Recognition of a HigA antitoxin by an antibody Fv

The target was a bacterial addiction module antidote protein of the HigA family, the antitoxin partner of a toxin–antitoxin pair. Its site lay across helices and nearby loops, where a hydrophobic patch was bordered by acidic side chains. Nothing was tested at the bench, so every structure and every effect on binding is a model's prediction.

Target sequence: MLPNTVHPGEFLQDILNDRRITQAQLARHIKVEPGVISLICKGRRGISAVMAKKLARALGTDPELWINLQSTYDLTQADDPDFGRLRA

Starting Fv, numbered sequentially along each chain: VH: EVQLVQSGAEVKEPGSSVKVSCKASGGIYIFGFSSWVRQAPGQGLEWMGVIYVMFRFKNYAQKFQGRVTITADESTTTVYMELSSLRSDDTALYYCAREFYVSYGQRYSIGAFDPWGQGTLVTVSS VL: AIRMTQSPSSLSASVGDRVTITCRASQSIKRTLNWYQQKPGKAPKVLIYGASKLVSGVPSRFSGSGSGTDFTLTISRLQPEDFATYYCQQFRFIKNSFGGGTKVEIK

Predicted starting complex, target first:
Amino acid sequence: MLPNTVHPGEFLQDILNDRRITQAQLARHIKVEPGVISLICKGRRGISAVMAKKLARALGTDPELWINLQSTYDLTQADDPDFGRLRA
Amino acid sequence: EVQLVQSGAEVKEPGSSVKVSCKASGGIYIFGFSSWVRQAPGQGLEWMGVIYVMFRFKNYAQKFQGRVTITADESTTTVYMELSSLRSDDTALYYCAREFYVSYGQRYSIGAFDPWGQGTLVTVSS
Amino acid sequence: AIRMTQSPSSLSASVGDRVTITCRASQSIKRTLNWYQQKPGKAPKVLIYGASKLVSGVPSRFSGSGSGTDFTLTISRLQPEDFATYYCQQFRFIKNSFGGGTKVEIK
């Protein structure tokens, strides 16, 4: 079974809930608009490398957590190609 | 078919540590999503912690923070749970379980534990 | 952590009865709730995930309902193999909680 299609915003919201941090508190700390955090947590906005570093610093996680969650999500959302392997 | 096979029963002295293994067979990604749950005799299920190997992420229940360590060995597809400073109320059956996830729309994912290992009885003498 | 309060802690029933088990979360968990069956000497087995979705191979007499804080597992016609202990579980990616269990016994 392949990994699920978890949007990284679901992980972020779980961490915030567990630590009793509001989206607004996080946004203020990492100096972004609160709407950015809200959109990420809703799954409407992805996590860039810059955002991954900000979240990692603020929350004490590895930046690889966010990058790997995002790339796994993106890969599962992309359509399968309609062509085969390139031959030499 | 994915199976989880755990190490054998152990009898431990108070104050010591135990390390239980959970080896996955038959699955490509079983190794990466693993939770540990224990059950004291005649009692309910108690979640201990999780490891997401591919995301390099771990989290432990507050009750076990500082005493539990979950690790993985990718070369043997084995996950380990180590519980230190054992006391008599740590006597329990310890399970590993795979976290099964399904997509539910773009913003919602839900998981469950399936399959479970057979359980490892750890007895802490009084 | 979210507390999961399960009721009743035990019940007695006959084959053919309709059985209802409830689970209450200390705060809203939306639909992130699973139901498990455990028989003596065996590991738990998932029956229902996402509050209401039946796992493949689980008999249709099992059903789940609820959202938010109040959830129900129903067995519409109890069979001999259904005498077991049932657990609800709040599932989140970084944290999990189980209810205290409901033992369903032969009357």

At the outset, heavy-chain CDR-H2 covered the hydrophobic patch. Its Tyr52 lay against target Phe11, Phe55 against target Leu65, Asn68 and Leu69, and Phe57 against target Ile15 and Leu65, while its Arg56 formed salt bridges with target Asp62 and Glu64. Light-chain CDR-L3 set Phe93 and Ile94 around target Phe11, and its Arg92 and Lys95 paired with target Asp14 and Asp18. Each mutant was made from, and compared with, the best design so far, called the incumbent.

The first mutant combined heavy-chain p.Phe55Ala, p.Tyr101Leu and p.Arg107Asp and was about level with the incumbent, so it was not kept. Of the old ring's partners, alanine reached only target Leu65, and the aspartate made no lasting contact. However, the pose shifted: heavy-chain Leu101 formed a backbone hydrogen bond with target Thr5, heavy-chain Ser109 bonded to target Glu10, and heavy-chain Phe33 took over target Phe11 as heavy-chain Tyr52 moved to target Leu69. These gains may have offset the missing ring.

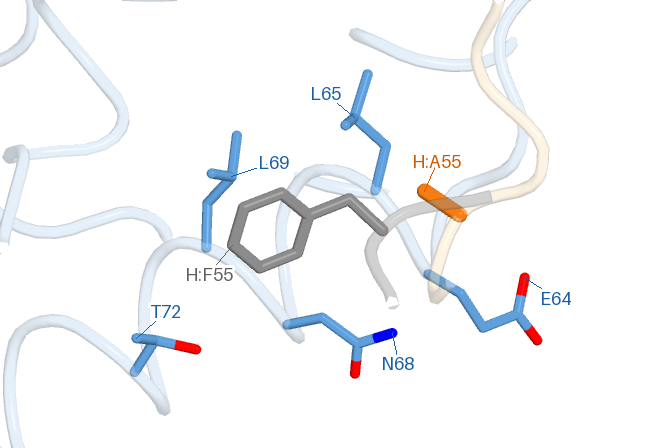
Heavy-chain p.Phe55Ala near target Leu65, Asn68 and Leu69, with the old side chain gray, the new one orange and target residues blue. Each close-up shows one of several predicted models, with close polar atoms joined by dashes; some don't hold up in repeat predictions, and the text doesn't count them.

Heavy-chain p.Tyr52Ile, p.Phe55Leu and p.Phe57Lys together were inferior by the score. The mutant could not be placed reliably on the target, leaving its new contacts unknown. It had lost the aromatic rings of CDR-H2 and gained a charge where phenylalanine had met target Ile15 and Leu65, probably a poor match for that nonpolar surface.

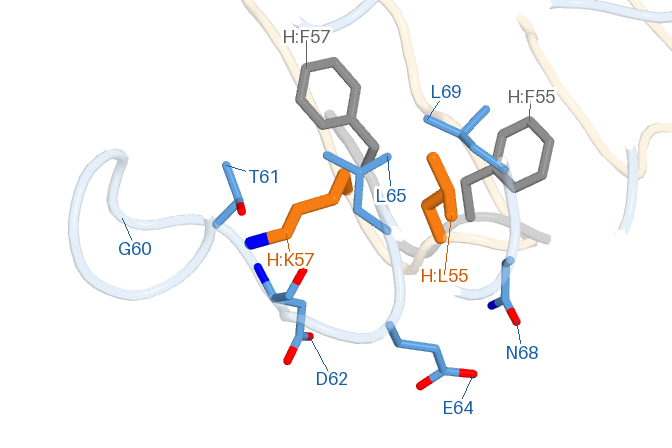
Heavy-chain p.Phe55Leu and p.Phe57Lys, laid onto the earlier pose, near target Leu65, Asn68 and Leu69.

Pairing heavy-chain p.Phe100Tyr with light-chain p.Arg92Tyr gave an inferior score, with no dependable pose. The phenylalanine had rested on target Met1, and the arginine had paired with target Asp14. Neutral tyrosine cannot form that salt bridge, a plausible cost, although the replacements were not tested separately.

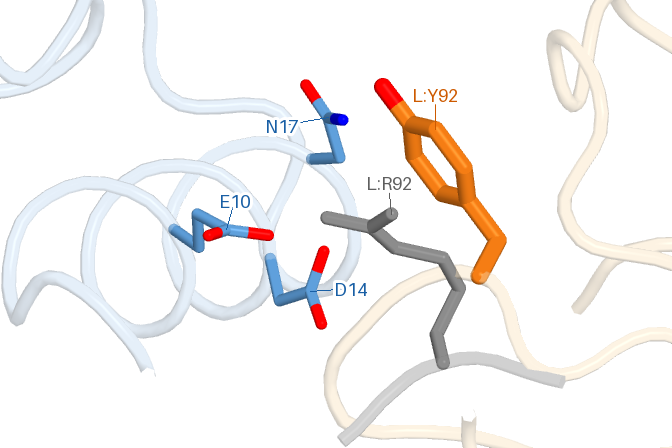
Light-chain p.Arg92Tyr, overlaid on the earlier pose, near target Glu10 and Asp14.

A mutant carrying heavy-chain p.Phe100Met and p.Gln106Asn with light-chain p.Phe93Tyr was also inferior by the score, and its placement was uncertain. The glutamine had made no lasting contact, whereas light-chain Phe93 had fitted against target Val6, Glu10 and Phe11. An added hydroxyl may have been hard to accommodate there, and losing the heavy-chain ring beside target Met1 could have contributed.

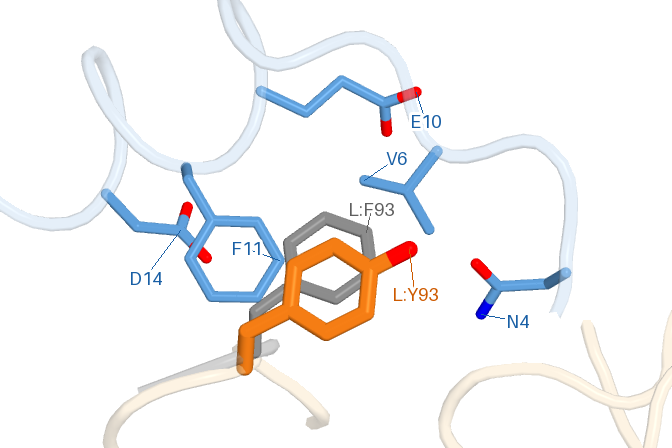
Light-chain p.Phe93Tyr, on the earlier pose, beside target Val6, Glu10 and Phe11.

With heavy-chain p.Phe57Met and light-chain p.Lys95Tyr, the score was inferior to the incumbent's. A flexible chain replaced the ring on target Ile15 and Leu65, and the charge that had paired with target Asp18 was removed. Either could have weakened predicted binding, but no trustworthy pose emerged.

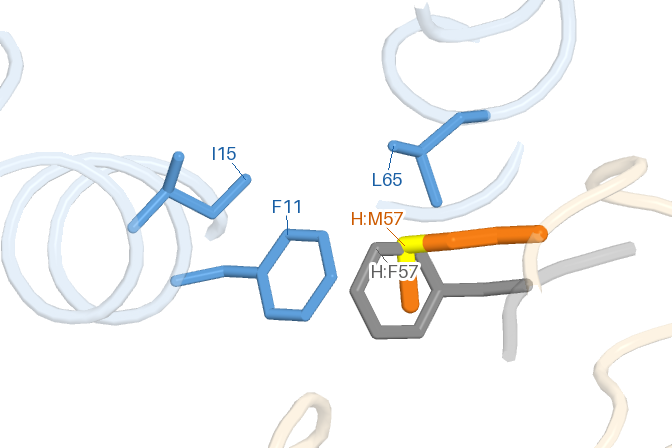
Heavy-chain p.Phe57Met with target Phe11, Ile15 and Leu65.

Heavy-chain p.Asn59Asp and p.Tyr101Arg proved inferior by the score and left the pose unresolved. The original residues had only grazed target Asp18 and Met1, respectively, so lost contacts explained little. Repulsion between the new aspartate and target Asp18 was one possibility.

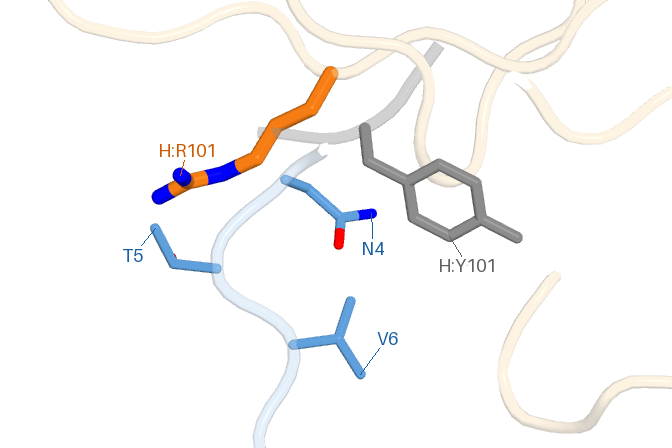
Heavy-chain p.Tyr101Arg, laid onto the earlier pose, near target Asn4, Thr5 and Val6.

The combination of heavy-chain p.Arg56Tyr and light-chain p.Phe93Lys scored as inferior. It gave up the salt bridges to target Asp62 and Glu64 and put a charge where a ring had covered target Val6 and Phe11. Its own contacts could not be established, but stripping water from a lysine to fit such a position would probably be costly.

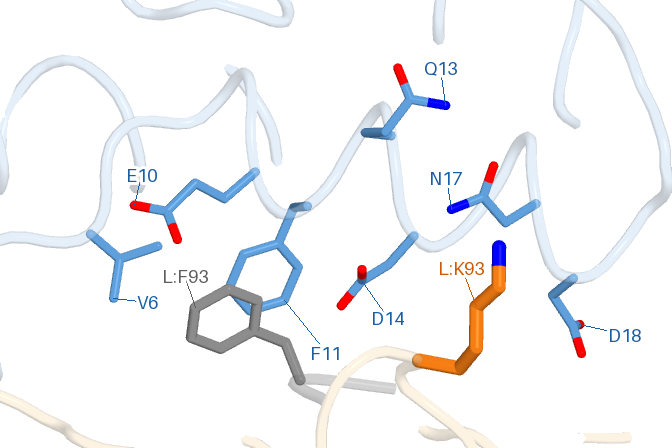
Light-chain p.Phe93Lys, overlaid on the earlier pose, near target Val6, Glu10 and Phe11.

Heavy-chain p.Tyr108His, joined by light-chain p.Phe93Trp and p.Ile94Tyr, was inferior by the score and had no reliable placement. The heavy-chain tyrosine had merely brushed target Glu10, but light-chain Ile94 had nestled among target Phe11, Asp14, Ile15 and Asp18. Enlarging both it and its neighbor may have crowded CDR-L3 against the helix.

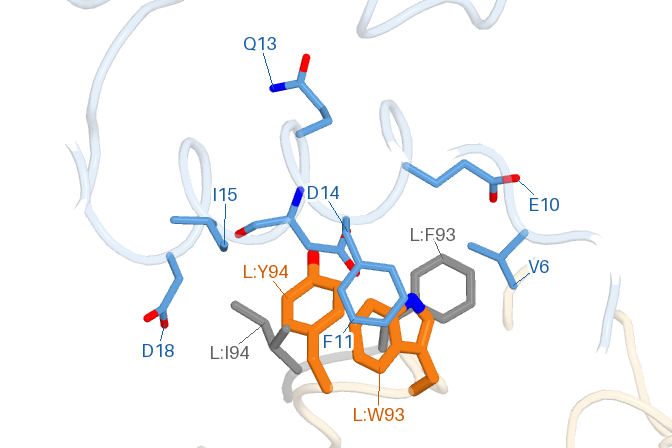
Light-chain p.Ile94Tyr and p.Phe93Trp, on the earlier pose, along target Phe11, Asp14, Ile15 and Asp18.

When heavy-chain p.Tyr108Gln accompanied light-chain p.Phe93Glu, the score was again inferior, and the starting design remained the incumbent. The new geometry was uncertain, but glutamate would offer little to target Val6 and Phe11 and might be repelled by target Glu10 and Asp14.

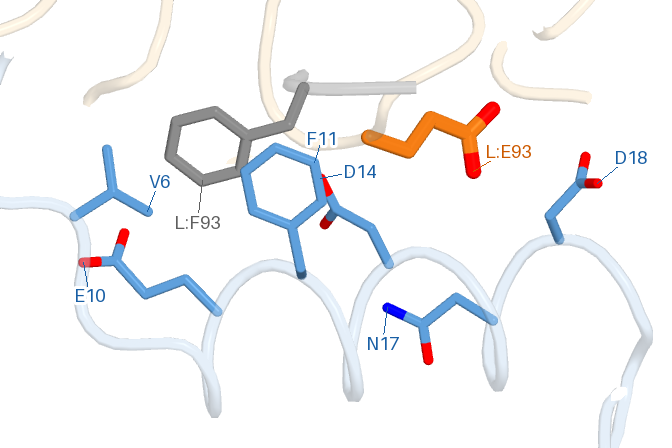
Light-chain p.Phe93Glu, laid onto the earlier pose, near target Glu10, Phe11 and Asp14.

Heavy-chain p.Arg107Val and p.Tyr108Asp made a mutant that was far superior by the score, and it became the incumbent. In CDR-H3, the long arginine had only skimmed target Glu10, Lys42 and Gly43, whereas valine settled against Glu10 and Lys42. The aspartate, like the tyrosine before it, hardly met target Glu10. As the pose shifted, heavy-chain Gln106 reached target Gly43 and heavy-chain Ser109 hydrogen-bonded to target Glu10, although light-chain Lys95 lost its close fit against target Asp18. A compact, uncharged residue beside the target's lysine may have let the loop seat more closely, but the gain could be credited only to the pair.

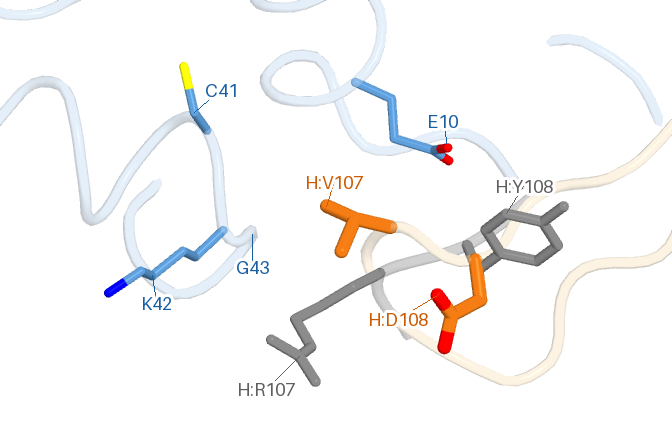
Heavy-chain p.Arg107Val and p.Tyr108Asp with target Glu10, Lys42 and Gly43.

On this new background, heavy-chain p.Phe100Arg with light-chain p.Ile94Leu was far inferior by the score and yielded no credible pose. Heavy-chain Phe100 no longer had a stable target contact, so direct interactions did not explain any effect there. Leucine kept the hydrophobicity of isoleucine but moved its branch point, perhaps spoiling the fit among target Phe11, Asp14, Ile15 and Asp18.

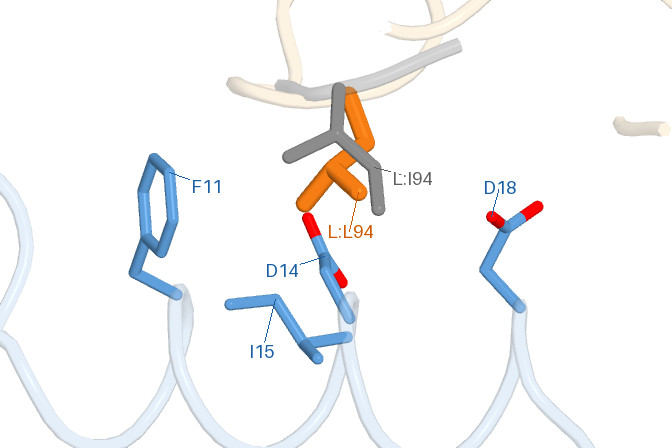
Light-chain p.Ile94Leu among target Phe11, Asp14, Ile15 and Asp18.

Heavy-chain p.Arg56Glu and p.Phe100Tyr, together with light-chain p.Arg92Tyr, gave a far inferior score. In the incumbent, the heavy-chain arginine had lain against target Asp62 and paired with Glu64, while the light-chain arginine paired with target Asp14. The mutant could not be positioned with confidence, but reversing one charge and removing the other likely undermined its match to the acidic border.

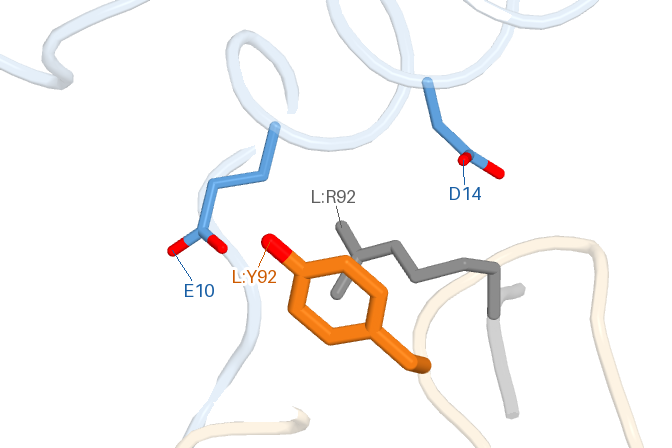
Light-chain p.Arg92Tyr beside target Glu10 and Asp14.

The heavy-chain replacements p.Tyr52Trp, p.Phe57Ile and p.Val107Asn were far inferior by the score, with the pose left in doubt. The original rings had both met target Phe11, the phenylalanine also reaching target Leu65, and the valine had lain against target Glu10 and Lys42. Reshaping the aromatic pair while introducing a polar residue in CDR-H3 may have disturbed both regions at once.

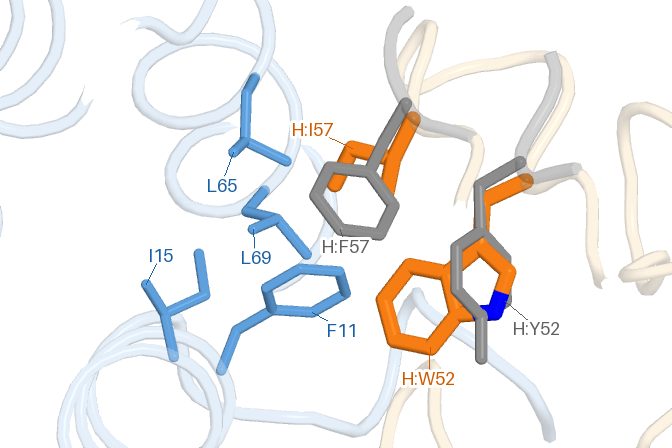
Heavy-chain p.Phe57Ile and p.Tyr52Trp, overlaid on the earlier pose, near target Phe11, Ile15, Leu65 and Leu69.

With heavy-chain p.Phe55Tyr, p.Phe57Tyr and p.Gln106Lys, the mutant was superior by the score, and all three were carried forward. Heavy-chain Tyr55 no longer lay against target Pro3, but kept target Leu65, Asn68 and Leu69 and added a hydrogen bond to the backbone of target Asn4. Heavy-chain Tyr57 preserved the contacts with target Phe11 and Leu65. Heavy-chain Lys106 stayed against target Gly43 and now hydrogen-bonded to its backbone, while light-chain Lys95 regained its fit against target Asp18. Adding polar bonds while preserving aromatic cover probably helped, though no single replacement was isolated.

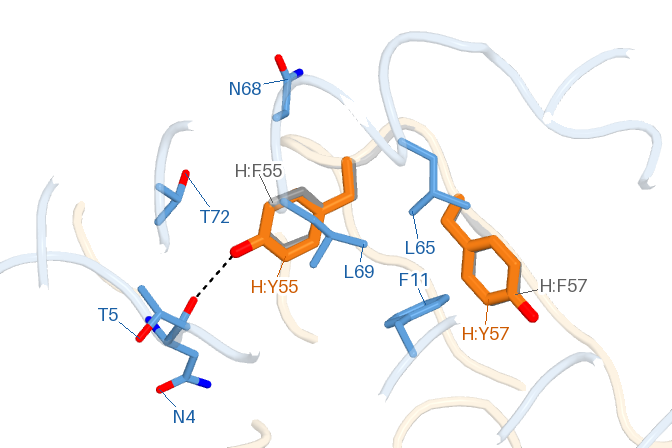
Heavy-chain p.Phe55Tyr and p.Phe57Tyr with target Asn4, Phe11, Leu65, Asn68 and Leu69.

Heavy-chain p.Asn59His, p.Tyr101Ser and p.Asp108His produced a score far inferior to the new incumbent's, and no dependable pose. The asparagine had lacked a lasting contact and the aspartate had only brushed target Glu10, but the tyrosine had rested on target Asn4. Losing that ring was the most visible cost, although contacts alone did not explain so large a decline.

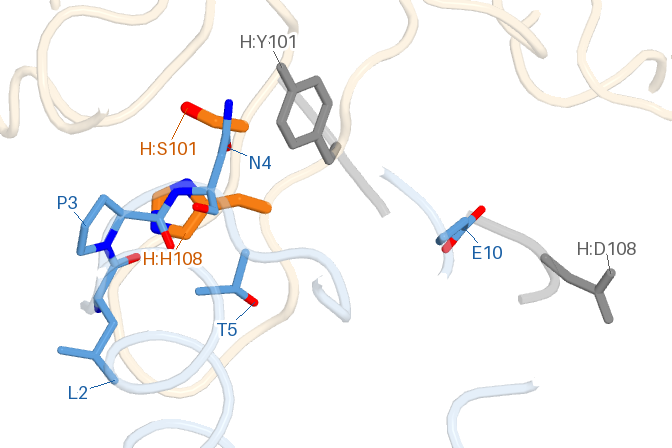
Heavy-chain p.Tyr101Ser and p.Asp108His, on the earlier pose, near target Pro3, Asn4 and Glu10.

A mutant with heavy-chain p.Val107Thr and p.Asp108Ser and light-chain p.Ile94Val was inferior by the score. Threonine traded valine's packing against target Lys42 for a hydrogen bond to that residue's backbone and lay against target Gly43, where heavy-chain Lys106 lost its packing. Serine, like aspartate, only grazed target Glu10. The shorter light-chain Val94 no longer reached target Ile15. The new hydrogen bond apparently did not repay the lost packing.

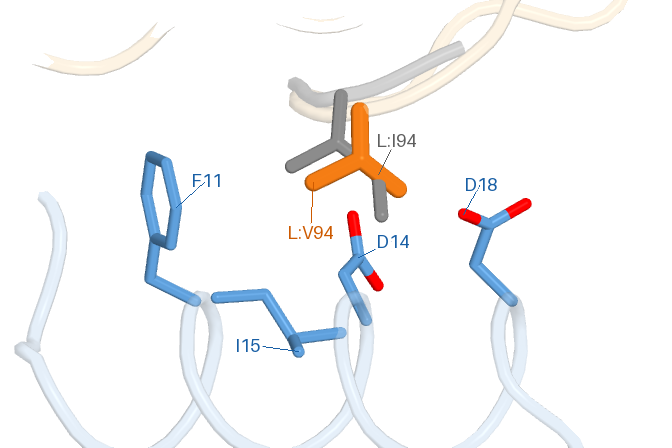
Light-chain p.Ile94Val with target Phe11, Asp14, Ile15 and Asp18.

The best design overall carried heavy-chain p.Phe55Tyr, p.Phe57Tyr, p.Gln106Lys, p.Arg107Val and p.Tyr108Asp, with the light chain unchanged. It was far superior to the start by the score, and its interface was predicted with moderate confidence.

Final sequence: VH: EVQLVQSGAEVKEPGSSVKVSCKASGGIYIFGFSSWVRQAPGQGLEWMGVIYVMYRYKNYAQKFQGRVTITADESTTTVYMELSSLRSDDTALYYCAREFYVSYGKVDSIGAFDPWGQGTLVTVSS VL: AIRMTQSPSSLSASVGDRVTITCRASQSIKRTLNWYQQKPGKAPKVLIYGASKLVSGVPSRFSGSGSGTDFTLTISRLQPEDFATYYCQQFRFIKNSFGGGTKVEIK

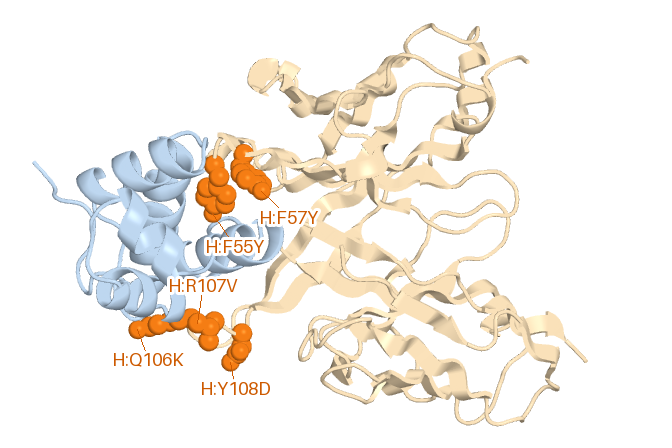
The whole final complex, with the target pale blue, the binder pale orange and side chains that differ from the start as orange spheres.

The predictions favored aromatic cover for the patch around target Phe11, Leu65 and Leu69, supplied by heavy-chain Tyr52, Tyr55 and Tyr57, although one rearranged mutant had tolerated losing the ring at position 55. Alongside these they favored light-chain Phe93 and Ile94, a nonpolar ring and a branched chain long enough to reach target Ile15. The acidic border was best met by positive charges: heavy-chain Arg56 for target Glu64, light-chain Arg92 for target Glu10 and Asp14, and light-chain Lys95 for target Asp18. In heavy-chain CDR-H3, the preferred arrangement set a compact Val107, accompanied by Asp108, against target Lys42, and Tyr101 against target Asn4, with hydrogen bonds from Lys106 to target Gly43 and from Ser109 to target Glu10.

Because every mutant combined replacements, the preference at any one position remained an inference. Taken together, the predictions argued against removing the positive charges that faced the acidic border, placing charges on the hydrophobic patch, giving up the ring at heavy-chain position 57, or altering light-chain Phe93 and Ile94 even conservatively.